The target here was early protein GP17 from Picovirinae, possibly a single domain of it, and the binder was a nanobody of 120 residues. Every claim about binding below, structures and outcomes alike, comes from computed predictions; nothing was measured at the bench.

Target sequence: MNNYQLTIKEVLYIIKTSRNYGKKSSAKLHTITVKELITDVLNLKYTIDIILTELNSVDRVKMNNYMLAILEAVEYIEDTQEIISSLSNKDTSAKGLSKLPKPRLVEIFLRLENLMYRIEDILEVTNND

Starting nanobody: EVQLAESGGGLVEPGGSLRLSCAASGRPVSKIAMGWGRQAPGKQRELVATISPKGRIMYVDSVKGRFTISRDNAKNTVYLQMNSLKPEDTAVYYCNAVYLSSDDRYRSSWGQGTQVTVSS

Backbone model:
């Protein structure tokens, strides 16, 4: 029962159980309603906030095997959140998102979807050794 | 593809100091996550110090206050200054990089290692 291994396992579990939820094809993105798209963006944003909180709570002593990957994942999340903040005119609430044209909501969604993939890719890099 | 070459290891007495260097090629050290790991005989390799692209630094508790990671972007080199060395620091020290490769996948690269021996 190792707290840092539990943290990484929890983050990877969150990502893997969320994957079927948010993934959408280009064809589905053409037909998706704005209301459904906003809901999906908010769900991904919430999931990312949880992941970031877990990664930032990690005790340095207890995360030895994943220290470098954790740093990279956190900074990738922060960079993506900065881009999304710019795309949403600094308002990612349901009200703020409802003011955006659909193409911008699609871009925000795709960046959040890609971010989930990237966090997994980064955290699993040590498993390929 | 990132390639890493460590140098600066050697034999030192307890309480002594060494500075390890990691020359990187293929990516600027300012844009990739870098770190130092070590592997003692019969043990698994463990990271001991890391520096992120934004300059965030982490140490494991066993080296905190004794080791300092730094980088020189102009020389594309990362350093590990090791002070107050103890026999338990004896290990092969490896430089590590985690980065997004040209095939759109994150990869981890390790150098060949440099031996540090702390012994009276």
């Amino acid at each position: 029962m190792n707290n840092y291994q539990l943290t990484i396992k929890e983050v990877l579990y969150i990502i893997k159980t969320s994957r079927n939820y948010g993934k959408k094809s280009s064809a589905k993105l053409h037909t998706i309603t704005v209301k459904e798209l906003i809901t999906d963006v908010l769900n991904l944003k919430y999931t990312i906030d949880i992941i970031l909180t877990e990664l930032n709570s990690v005790d340095r002593v207890k995360m030895n095997n994943y220290m470098l990957a954790i740093l990279e994942a956190v900074e990738y999340i922060e960079d993506t959140q900065e881009i999304i903040s710019s795309l949403s005119n600094k308002d990612t609430s349901a009200k703020g998102l409802s003011k955006l044209p659909k193409p911008r909501l699609v871009e925000i969604f795709l960046r959040l979807e890609n971010l989930m993939y990237r966090i997994e890719d980064i955290l699993e890099v040590t498993n390929n050794d | 593809e990132v390639q890493l070459a460590e140098s600066g290891g050697g034999l030192v007495e307890p309480g002594g100091s060494l500075r390890l260097s990691c020359a990187a090629s293929g990516r600027p050290v300012s844009k990739i996550a870098m770190g130092w790991g070590r592997q003692a005989p019969g043990k698994q390799r463990e990271l001991v110090a890391t520096i992120s692209p934004k300059g965030r630094i982490m140490y494991v508790d066993s080296v905190k206050g004794r080791f300092t990671i730094s980088r020189d972007n102009a020389k594309n080199t990362v350093y590990l200054q090791m002070n107050s060395l103890k026999p338990e620091d004896t290990a092969v020290y490896y430089c590590n990089a985690v980065y997004l490769s040209s095939d759109d996948r994150y990869r981890s690269s390790w150098g060949q290692g440099t031996q540090v021996t702390v012994s009276s």

Residues are numbered sequentially along each chain, so antibody numbering schemes do not apply.

The starting design sat mainly on the target's helices. Three regions of its interface are worth learning first. In the middle, binder residues Ala33, Leu47, Thr50 and Met58 packed on a largely nonpolar patch that included target Met67, Leu68 and Leu71. To one side, CDR2 residues Lys54 and Arg56 paired with an acidic stretch: target Glu75, Glu78 and Asp79. To the other, CDR3 placed Asp104 against target Arg118 and Arg105 against target Asp121, while Tyr106 lay across target Glu72, Tyr76, Arg118, Asp121 and Ile122.

Each mutant below was built on the current lead, meaning the best design up to that point. At the outset, that was the starting nanobody.

## Mutant 1: positions 53, 57 and 106

A change was made to the binder: p.Pro53Arg + p.Ile57Thr + p.Tyr106Phe. The predicted outcome for binding was a decline, so the current lead stayed as it was. In CDR2, Pro53 had only grazed target Glu72 and Glu75; Arg53 formed salt bridges with Glu72 and Asp79. Residue 57 had no steady contact either way. In CDR3, Phe106 kept the packing but lost the hydrogen bond to target Glu72. Phenylalanine has no hydroxyl, which probably explains that loss, but the three edits came together and the decline can't be pinned on one.

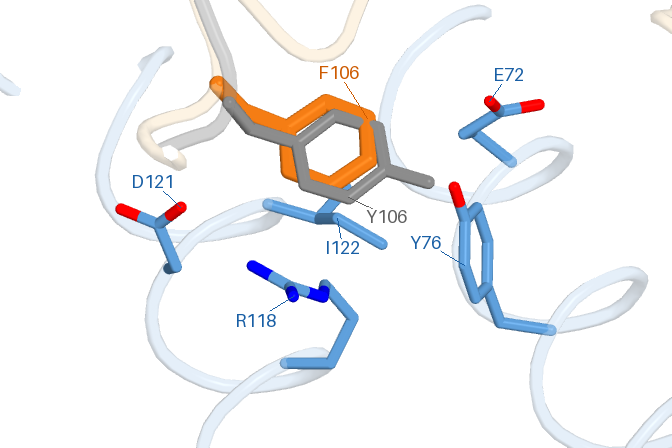
Close-up of p.Tyr106Phe, with the old side chain gray, the new one orange, and target residues Glu72, Tyr76, Arg118, Asp121 and Ile122 blue. Each close-up shows one of several predicted models, with close polar atoms joined by dashes; a bond that most other predictions lack is treated as absent in the text.

## Mutant 2: position 100

Note: p.Leu100Tyr was expected to weaken the complex with the target severely. The current lead kept Leu100, a CDR3 residue that made only light contact with target Arg118. With Tyr100, the model could no longer settle on a reliable placement of the binder, so there were no new contacts to read. The larger, more polar aromatic side chain may have fitted poorly here, though that is an inference.

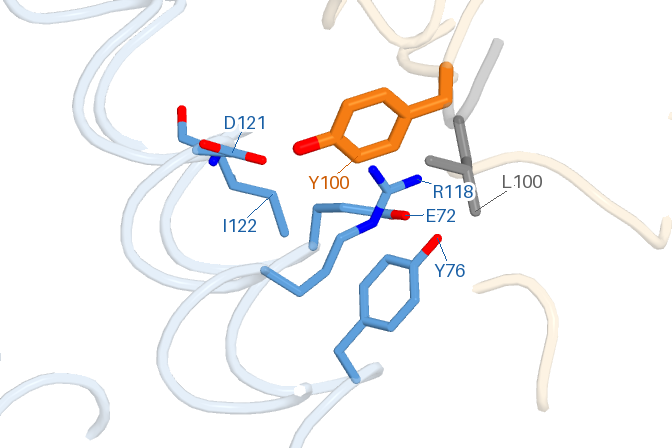
Close-up of p.Leu100Tyr near target Tyr76, Arg118 and Ile122.

## Mutant 3: positions 34 and 100

When p.Met34Leu + p.Leu100Phe was introduced into the current lead, predicted binding to the target declined sharply, and neither edit was kept. Met34, in CDR1, had touched target Leu68 lightly, and Leu100 had done the same with target Arg118. The mutant gave no dependable interface. Phe100 again put an aromatic ring at position 100, a possible cause, but Met34Leu changed at the same time.

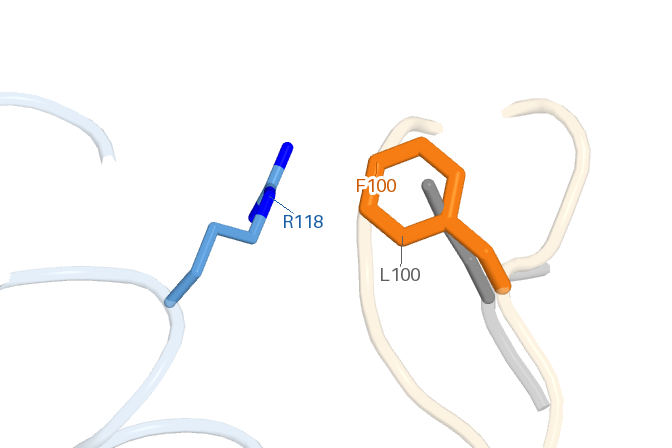
Close-up of p.Leu100Phe, laid onto the earlier design's pose, with target Arg118.

## Mutant 4: position 53

Let's talk about p.Pro53Tyr. It hurt predicted binding to the target badly, and Pro53 stayed in the current lead. This time the interface could still be read. Tyr53 gained a hydrogen bond to target Asp79, but neighboring Lys54 lost its backbone hydrogen bond to target Glu75 and its salt bridge with target Glu78. Tyrosine probably offered too little in return: it is bulky, yet carries no positive charge for this acidic stretch.

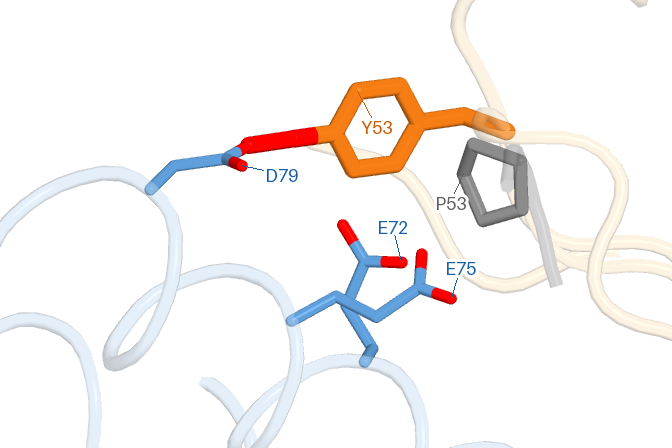
Close-up of p.Pro53Tyr with target Glu72, Glu75 and Asp79.

## Mutant 5: positions 51, 98 and 108

A change was made to the binder: p.Ile51Thr + p.Val98Phe + p.Ser108Gly. The predicted outcome for binding was a large decline, and all three edits were dropped. Val98, in CDR3, had packed on target Leu68 and Val125. Ile51 and Ser108 had made only slight contact, with Leu68 and Val125 respectively. No trustworthy arrangement of the mutant emerged, so the contacts can't say which edit mattered most.

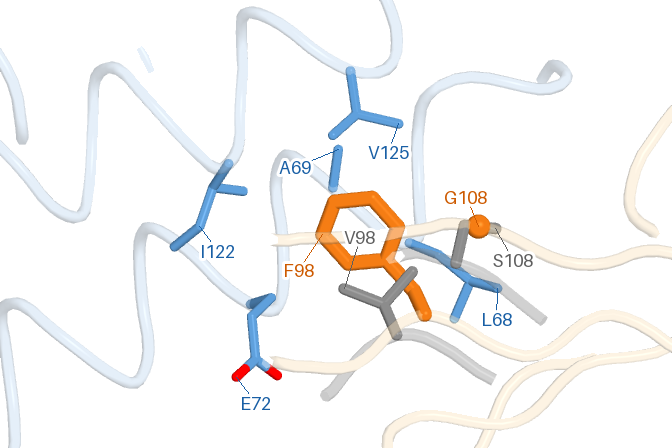
Close-up of p.Val98Phe and p.Ser108Gly near target Leu68, Glu72, Ile122 and Val125.

## Mutant 6: position 108

Note: p.Ser108Phe was expected to weaken the complex with the target greatly, so Ser108 remained. This CDR3 serine had brushed against target Val125 and little else. Phe108 left the predicted binding mode uncertain. A small polar side chain had given way to a bulky, nonpolar ring, which plausibly suited the spot less well.

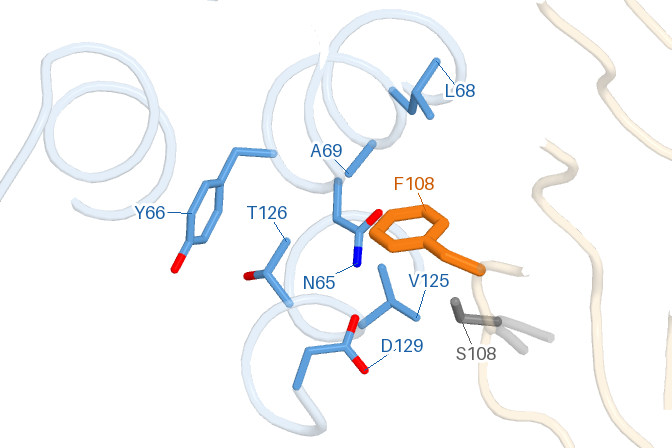
Close-up of p.Ser108Phe near target Leu68, Val125, Thr126 and Asp129.

## Mutant 7: positions 51 and 104

When p.Ile51Pro + p.Asp104Glu was introduced into the current lead, predicted binding to the target fell steeply. The lead was unchanged. Asp104 had made a salt bridge and a backbone hydrogen bond to target Arg118, while Ile51 had lightly touched target Leu68. Glutamate keeps the negative charge, so lost charge can't be the explanation. With no reliable pose and two edits at once, the cause stayed open.

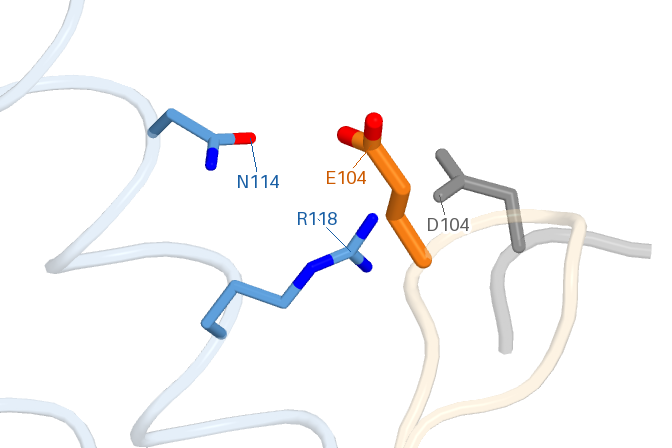
Close-up of p.Asp104Glu, laid onto the earlier design's pose, with target Asn114 and Arg118.

## Mutant 8: positions 58 and 98

Let's talk about p.Met58Gln + p.Val98Ala. It hurt predicted binding to the target badly, and neither edit went forward. Met58, in CDR2, had packed on target Arg60, Met67 and Leu71; Val98 had packed on target Leu68 and Val125. The mutant's placement was too uncertain to interpret. Glutamine is more polar than methionine and may have suited the nonpolar surface less, but Val98Ala could have contributed as well.

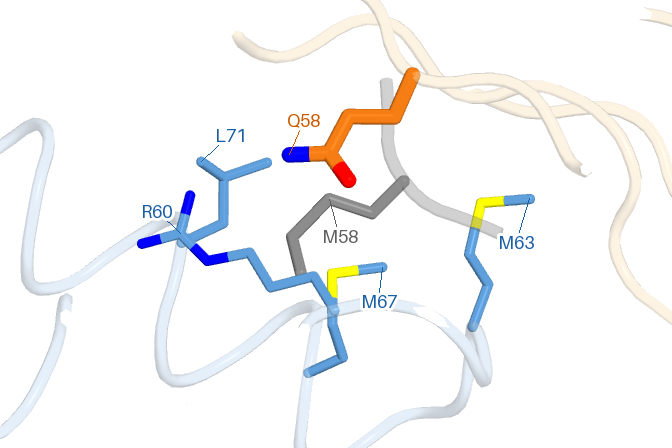
Close-up of p.Met58Gln with target Arg60, Met63, Met67 and Leu71.

## Mutant 9: positions 33 and 108

A change was made to the binder: p.Ala33Ser + p.Ser108Arg. The predicted outcome for binding was a large decline, leaving the current lead in place. Ala33, in CDR1, had packed on target Leu68, and Ser108 had skimmed target Val125. No firm pose was found for the pair, so the contacts neither explain the drop nor separate the two edits.

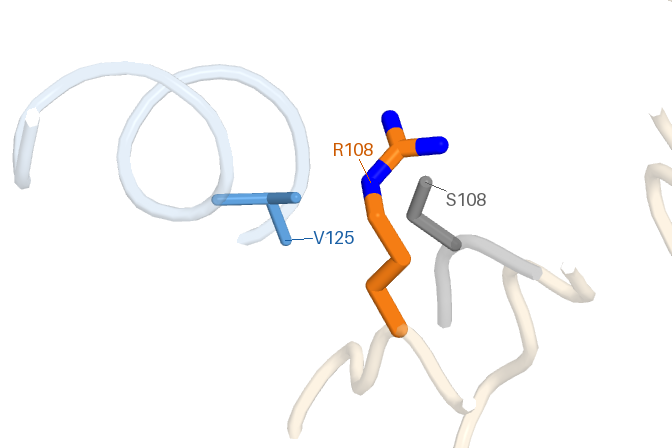
Close-up of p.Ser108Arg with target Val125.

## Mutant 10: positions 33 and 105

Note: p.Ala33Ser + p.Arg105Asn was expected to weaken the complex with the target substantially, and both original residues were retained. Arg105, in CDR3, had formed a salt bridge with target Asp121 and a hydrogen bond to target Tyr117. Asparagine is uncharged and could not replace that salt bridge, a likely handicap. Ala33Ser was present too, however, and the model gave no clear view of the interface.

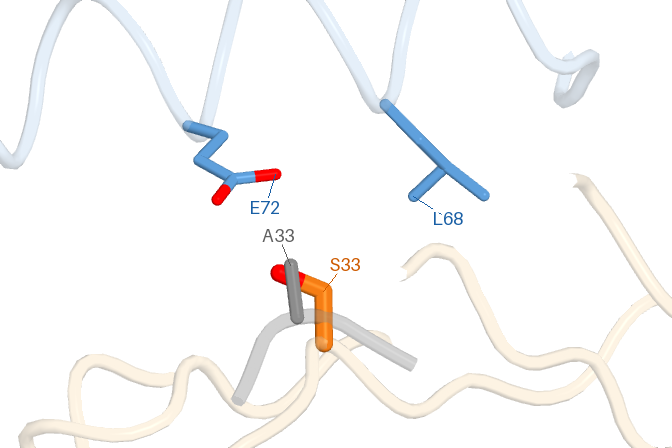
Close-up of p.Ala33Ser with target Leu68 and Glu72.

## Mutant 11: position 105

When p.Arg105Asp was introduced into the current lead, predicted binding to the target dropped heavily, so Arg105 stayed. This single edit swapped a positive charge for a negative one beside target Asp121. Repulsion between like charges is the likely reason, although the binder could not be placed confidently enough to show it.

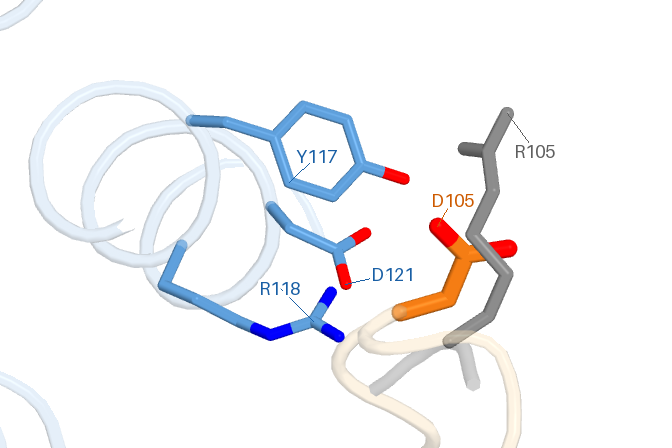
Close-up of p.Arg105Asp, laid onto the earlier design's pose, with target Tyr117, Arg118 and Asp121.

## Mutant 12: positions 58, 59 and 106

Let's talk about p.Met58His + p.Tyr59Leu + p.Tyr106Lys. It hurt predicted binding to the target badly, and none of the edits was adopted. Met58 and Tyr106 had both packed broadly on the target, while Tyr59 had made slight contact with target Met67. Lysine lacks the aromatic ring that Tyr106 had laid against the helices, a plausible part of the loss. The predicted pose was unreliable, and the three edits can't be untangled.

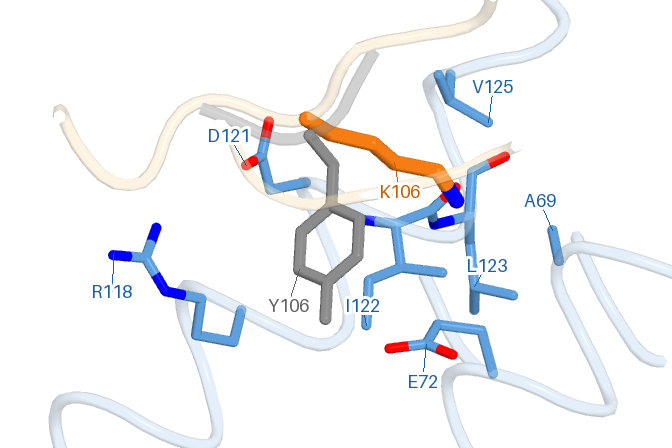
Close-up of p.Tyr106Lys, laid onto the earlier design's pose, near target Glu72, Arg118, Asp121 and Ile122.

## Mutant 13: position 53 again

A change was made to the binder: p.Pro53Arg. The predicted outcome for binding was an improvement, and Arg53 was carried forward into a new current lead. Where Pro53 had barely met target Glu72 and Glu75, Arg53 packed on Glu72, formed salt bridges with Glu72 and Asp79, and made a backbone hydrogen bond to Glu75. Its positive charge probably suited this acidic surface. The same edit was part of mutant 1, so that decline more likely involved its companions.

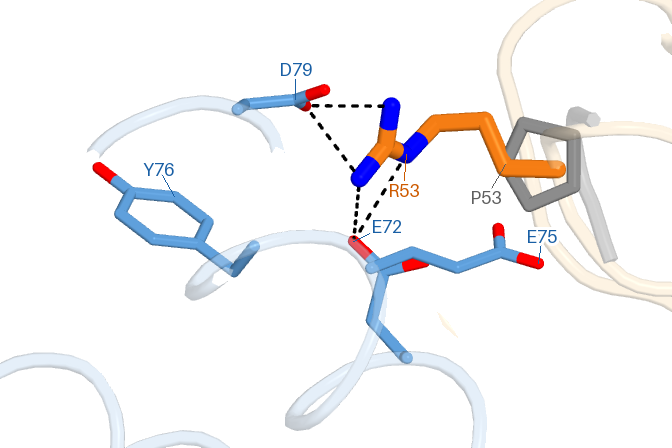
Close-up of p.Pro53Arg with target Glu72, Glu75, Tyr76 and Asp79.

## Mutant 14: positions 52, 59 and 107

Note: p.Ser52Gly + p.Tyr59Phe + p.Arg107Ile was expected to leave the complex with the target essentially unchanged. The current lead therefore kept its original residues. Gly52 lost the hydrogen bond that Ser52 had made to target Glu75, as expected without a side chain to form one. Residues 59 and 107 touched the target only lightly before and after. Nearby, Leu47 gained packing on target Leu68, while Thr50 and Val60 lost packing on target Met63.

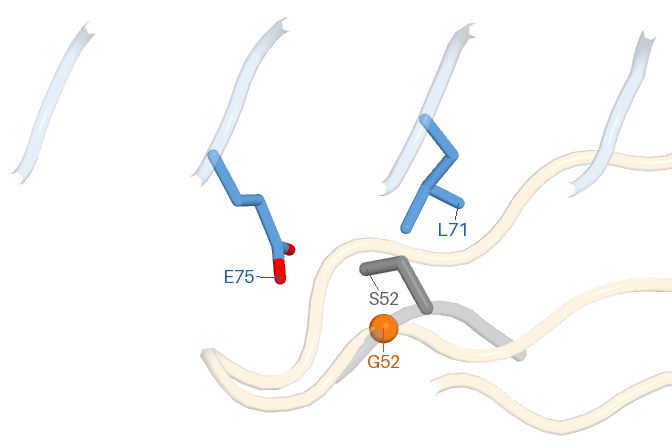
Close-up of p.Ser52Gly with target Leu71 and Glu75.

## Mutant 15: positions 54, 98 and 108

When p.Lys54Arg + p.Val98Arg + p.Ser108Arg was introduced into the current lead, predicted binding to the target improved, and all three edits were carried forward. Arg54 kept Lys54's salt bridges with target Glu78 and Asp79 and added one with Glu82. Arg108 formed a salt bridge with target Asp129, where Ser108 had only grazed Val125. Arg98 still packed on target Leu68 but no longer on Glu72. Some contacts from Met58, Asp104 and Tyr106 were lost. The added charge pairs may account for the gain, but no single edit can claim it.

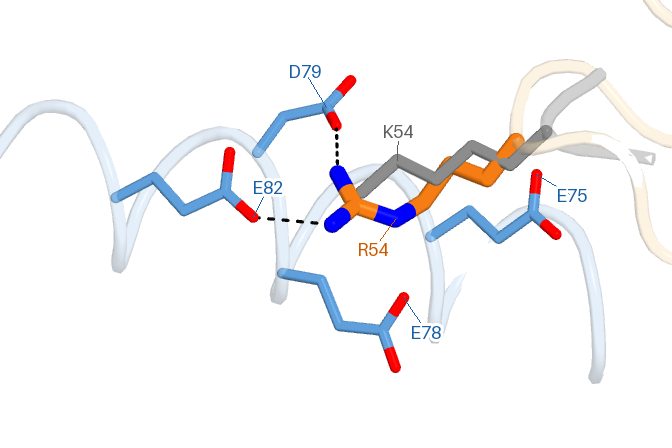
Close-up of p.Lys54Arg with target Glu75, Glu78, Asp79 and Glu82.

## Mutant 16: positions 50 and 52

Let's talk about p.Thr50Met + p.Ser52Leu. It didn't noticeably change predicted binding to the target, so Thr50 and Ser52 stayed. Met50 packed on target Met63 and Leu68, just as Thr50 had. Leu52 gave up Ser52's hydrogen bond to target Glu75 but packed on both Leu71 and Glu75. Nonpolar contact may have offset the lost polar one.

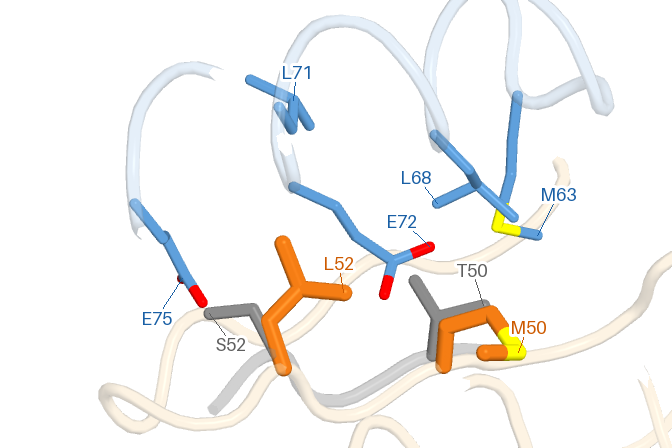
Close-up of p.Ser52Leu and p.Thr50Met with target Met63, Leu68, Leu71 and Glu75.

## Mutant 17: position 52

A change was made to the binder: p.Ser52Tyr. The predicted outcome for binding was a large decline, and Ser52 was retained. Ser52 had packed on target Leu71 and hydrogen-bonded to target Glu75. With Tyr52, the model offered no secure pose. Tyrosine is much larger than serine, so crowding is a reasonable guess.

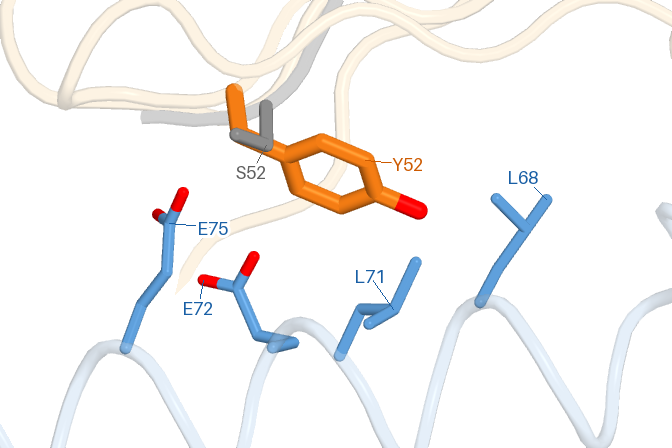
Close-up of p.Ser52Tyr with target Leu68, Leu71, Glu72 and Glu75.

## Mutant 18: positions 34 and 105

Note: p.Met34Ser + p.Arg105Lys was expected to strengthen the complex with the target, and both edits entered the lead. Lys105 preserved the salt bridge with target Asp121, consistent with its positive charge. Residue 34 had no steady target contact before or after, and Leu47 lost its packing on target Asn64. These contacts show what was conserved, but don't explain the improvement.

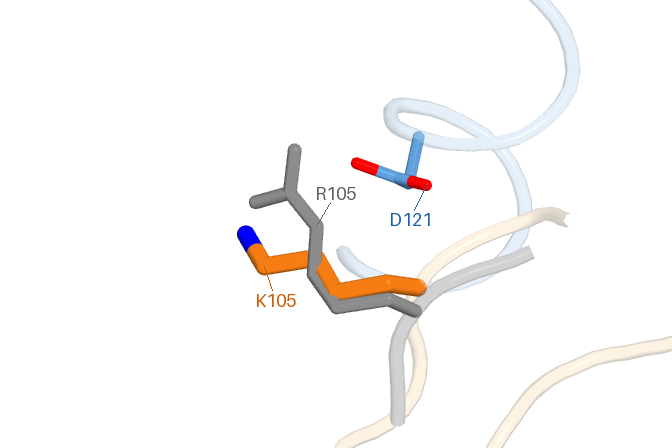
Close-up of p.Arg105Lys with target Asp121.

## The final design

This last mutant was the overall best, predicted to bind far better than the starting nanobody. It carried p.Met34Ser + p.Pro53Arg + p.Lys54Arg + p.Val98Arg + p.Arg105Lys + p.Ser108Arg.

Final nanobody: EVQLAESGGGLVEPGGSLRLSCAASGRPVSKIASGWGRQAPGKQRELVATISRRGRIMYVDSVKGRFTISRDNAKNTVYLQMNSLKPEDTAVYYCNARYLSSDDKYRRSWGQGTQVTVSS

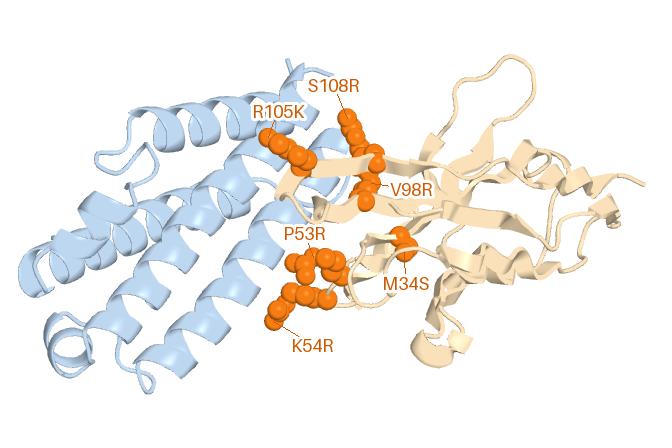
The whole final complex, with the target pale blue, the binder pale orange, and the side chains that differ from the start shown as orange spheres.

## What this target wants from a binder

The predictions favor positive charge in CDR2 facing the target's acidic helix surface. Arg53 has the clearest support, since it helped on its own where tyrosine hurt. Arg54 and Arg56 extend the pairing across target Glu75, Glu78, Asp79 and Glu82, though Arg54 was tested only alongside other edits.

In CDR3, position 105 favors arginine or lysine opposite target Asp121; aspartate alone was strongly disfavored. Arg108 can pair with target Asp129, but its benefit is less certain: it appeared in one failing combination and one successful one. Asp104 pairs with target Arg118, and its only replacement, glutamate, was tested together with a proline at 51. Tyr106 combines an aromatic surface with hydrogen bonding, and both combinations that replaced it fared worse.

The central patch favors compact or nonpolar side chains: Ala33, Thr50 and Met58 are sensible choices to keep. Polar replacements at 33 and 58 appeared only in failing combinations, so the evidence there is suggestive. Position 52 seems to tolerate glycine or leucine, at least in company.

Above all, the predictions advise against placing bulky aromatics at 52, 53, 100 or 108. A single aromatic edit at each brought a large predicted loss. They also advise against negative charge facing target Asp121.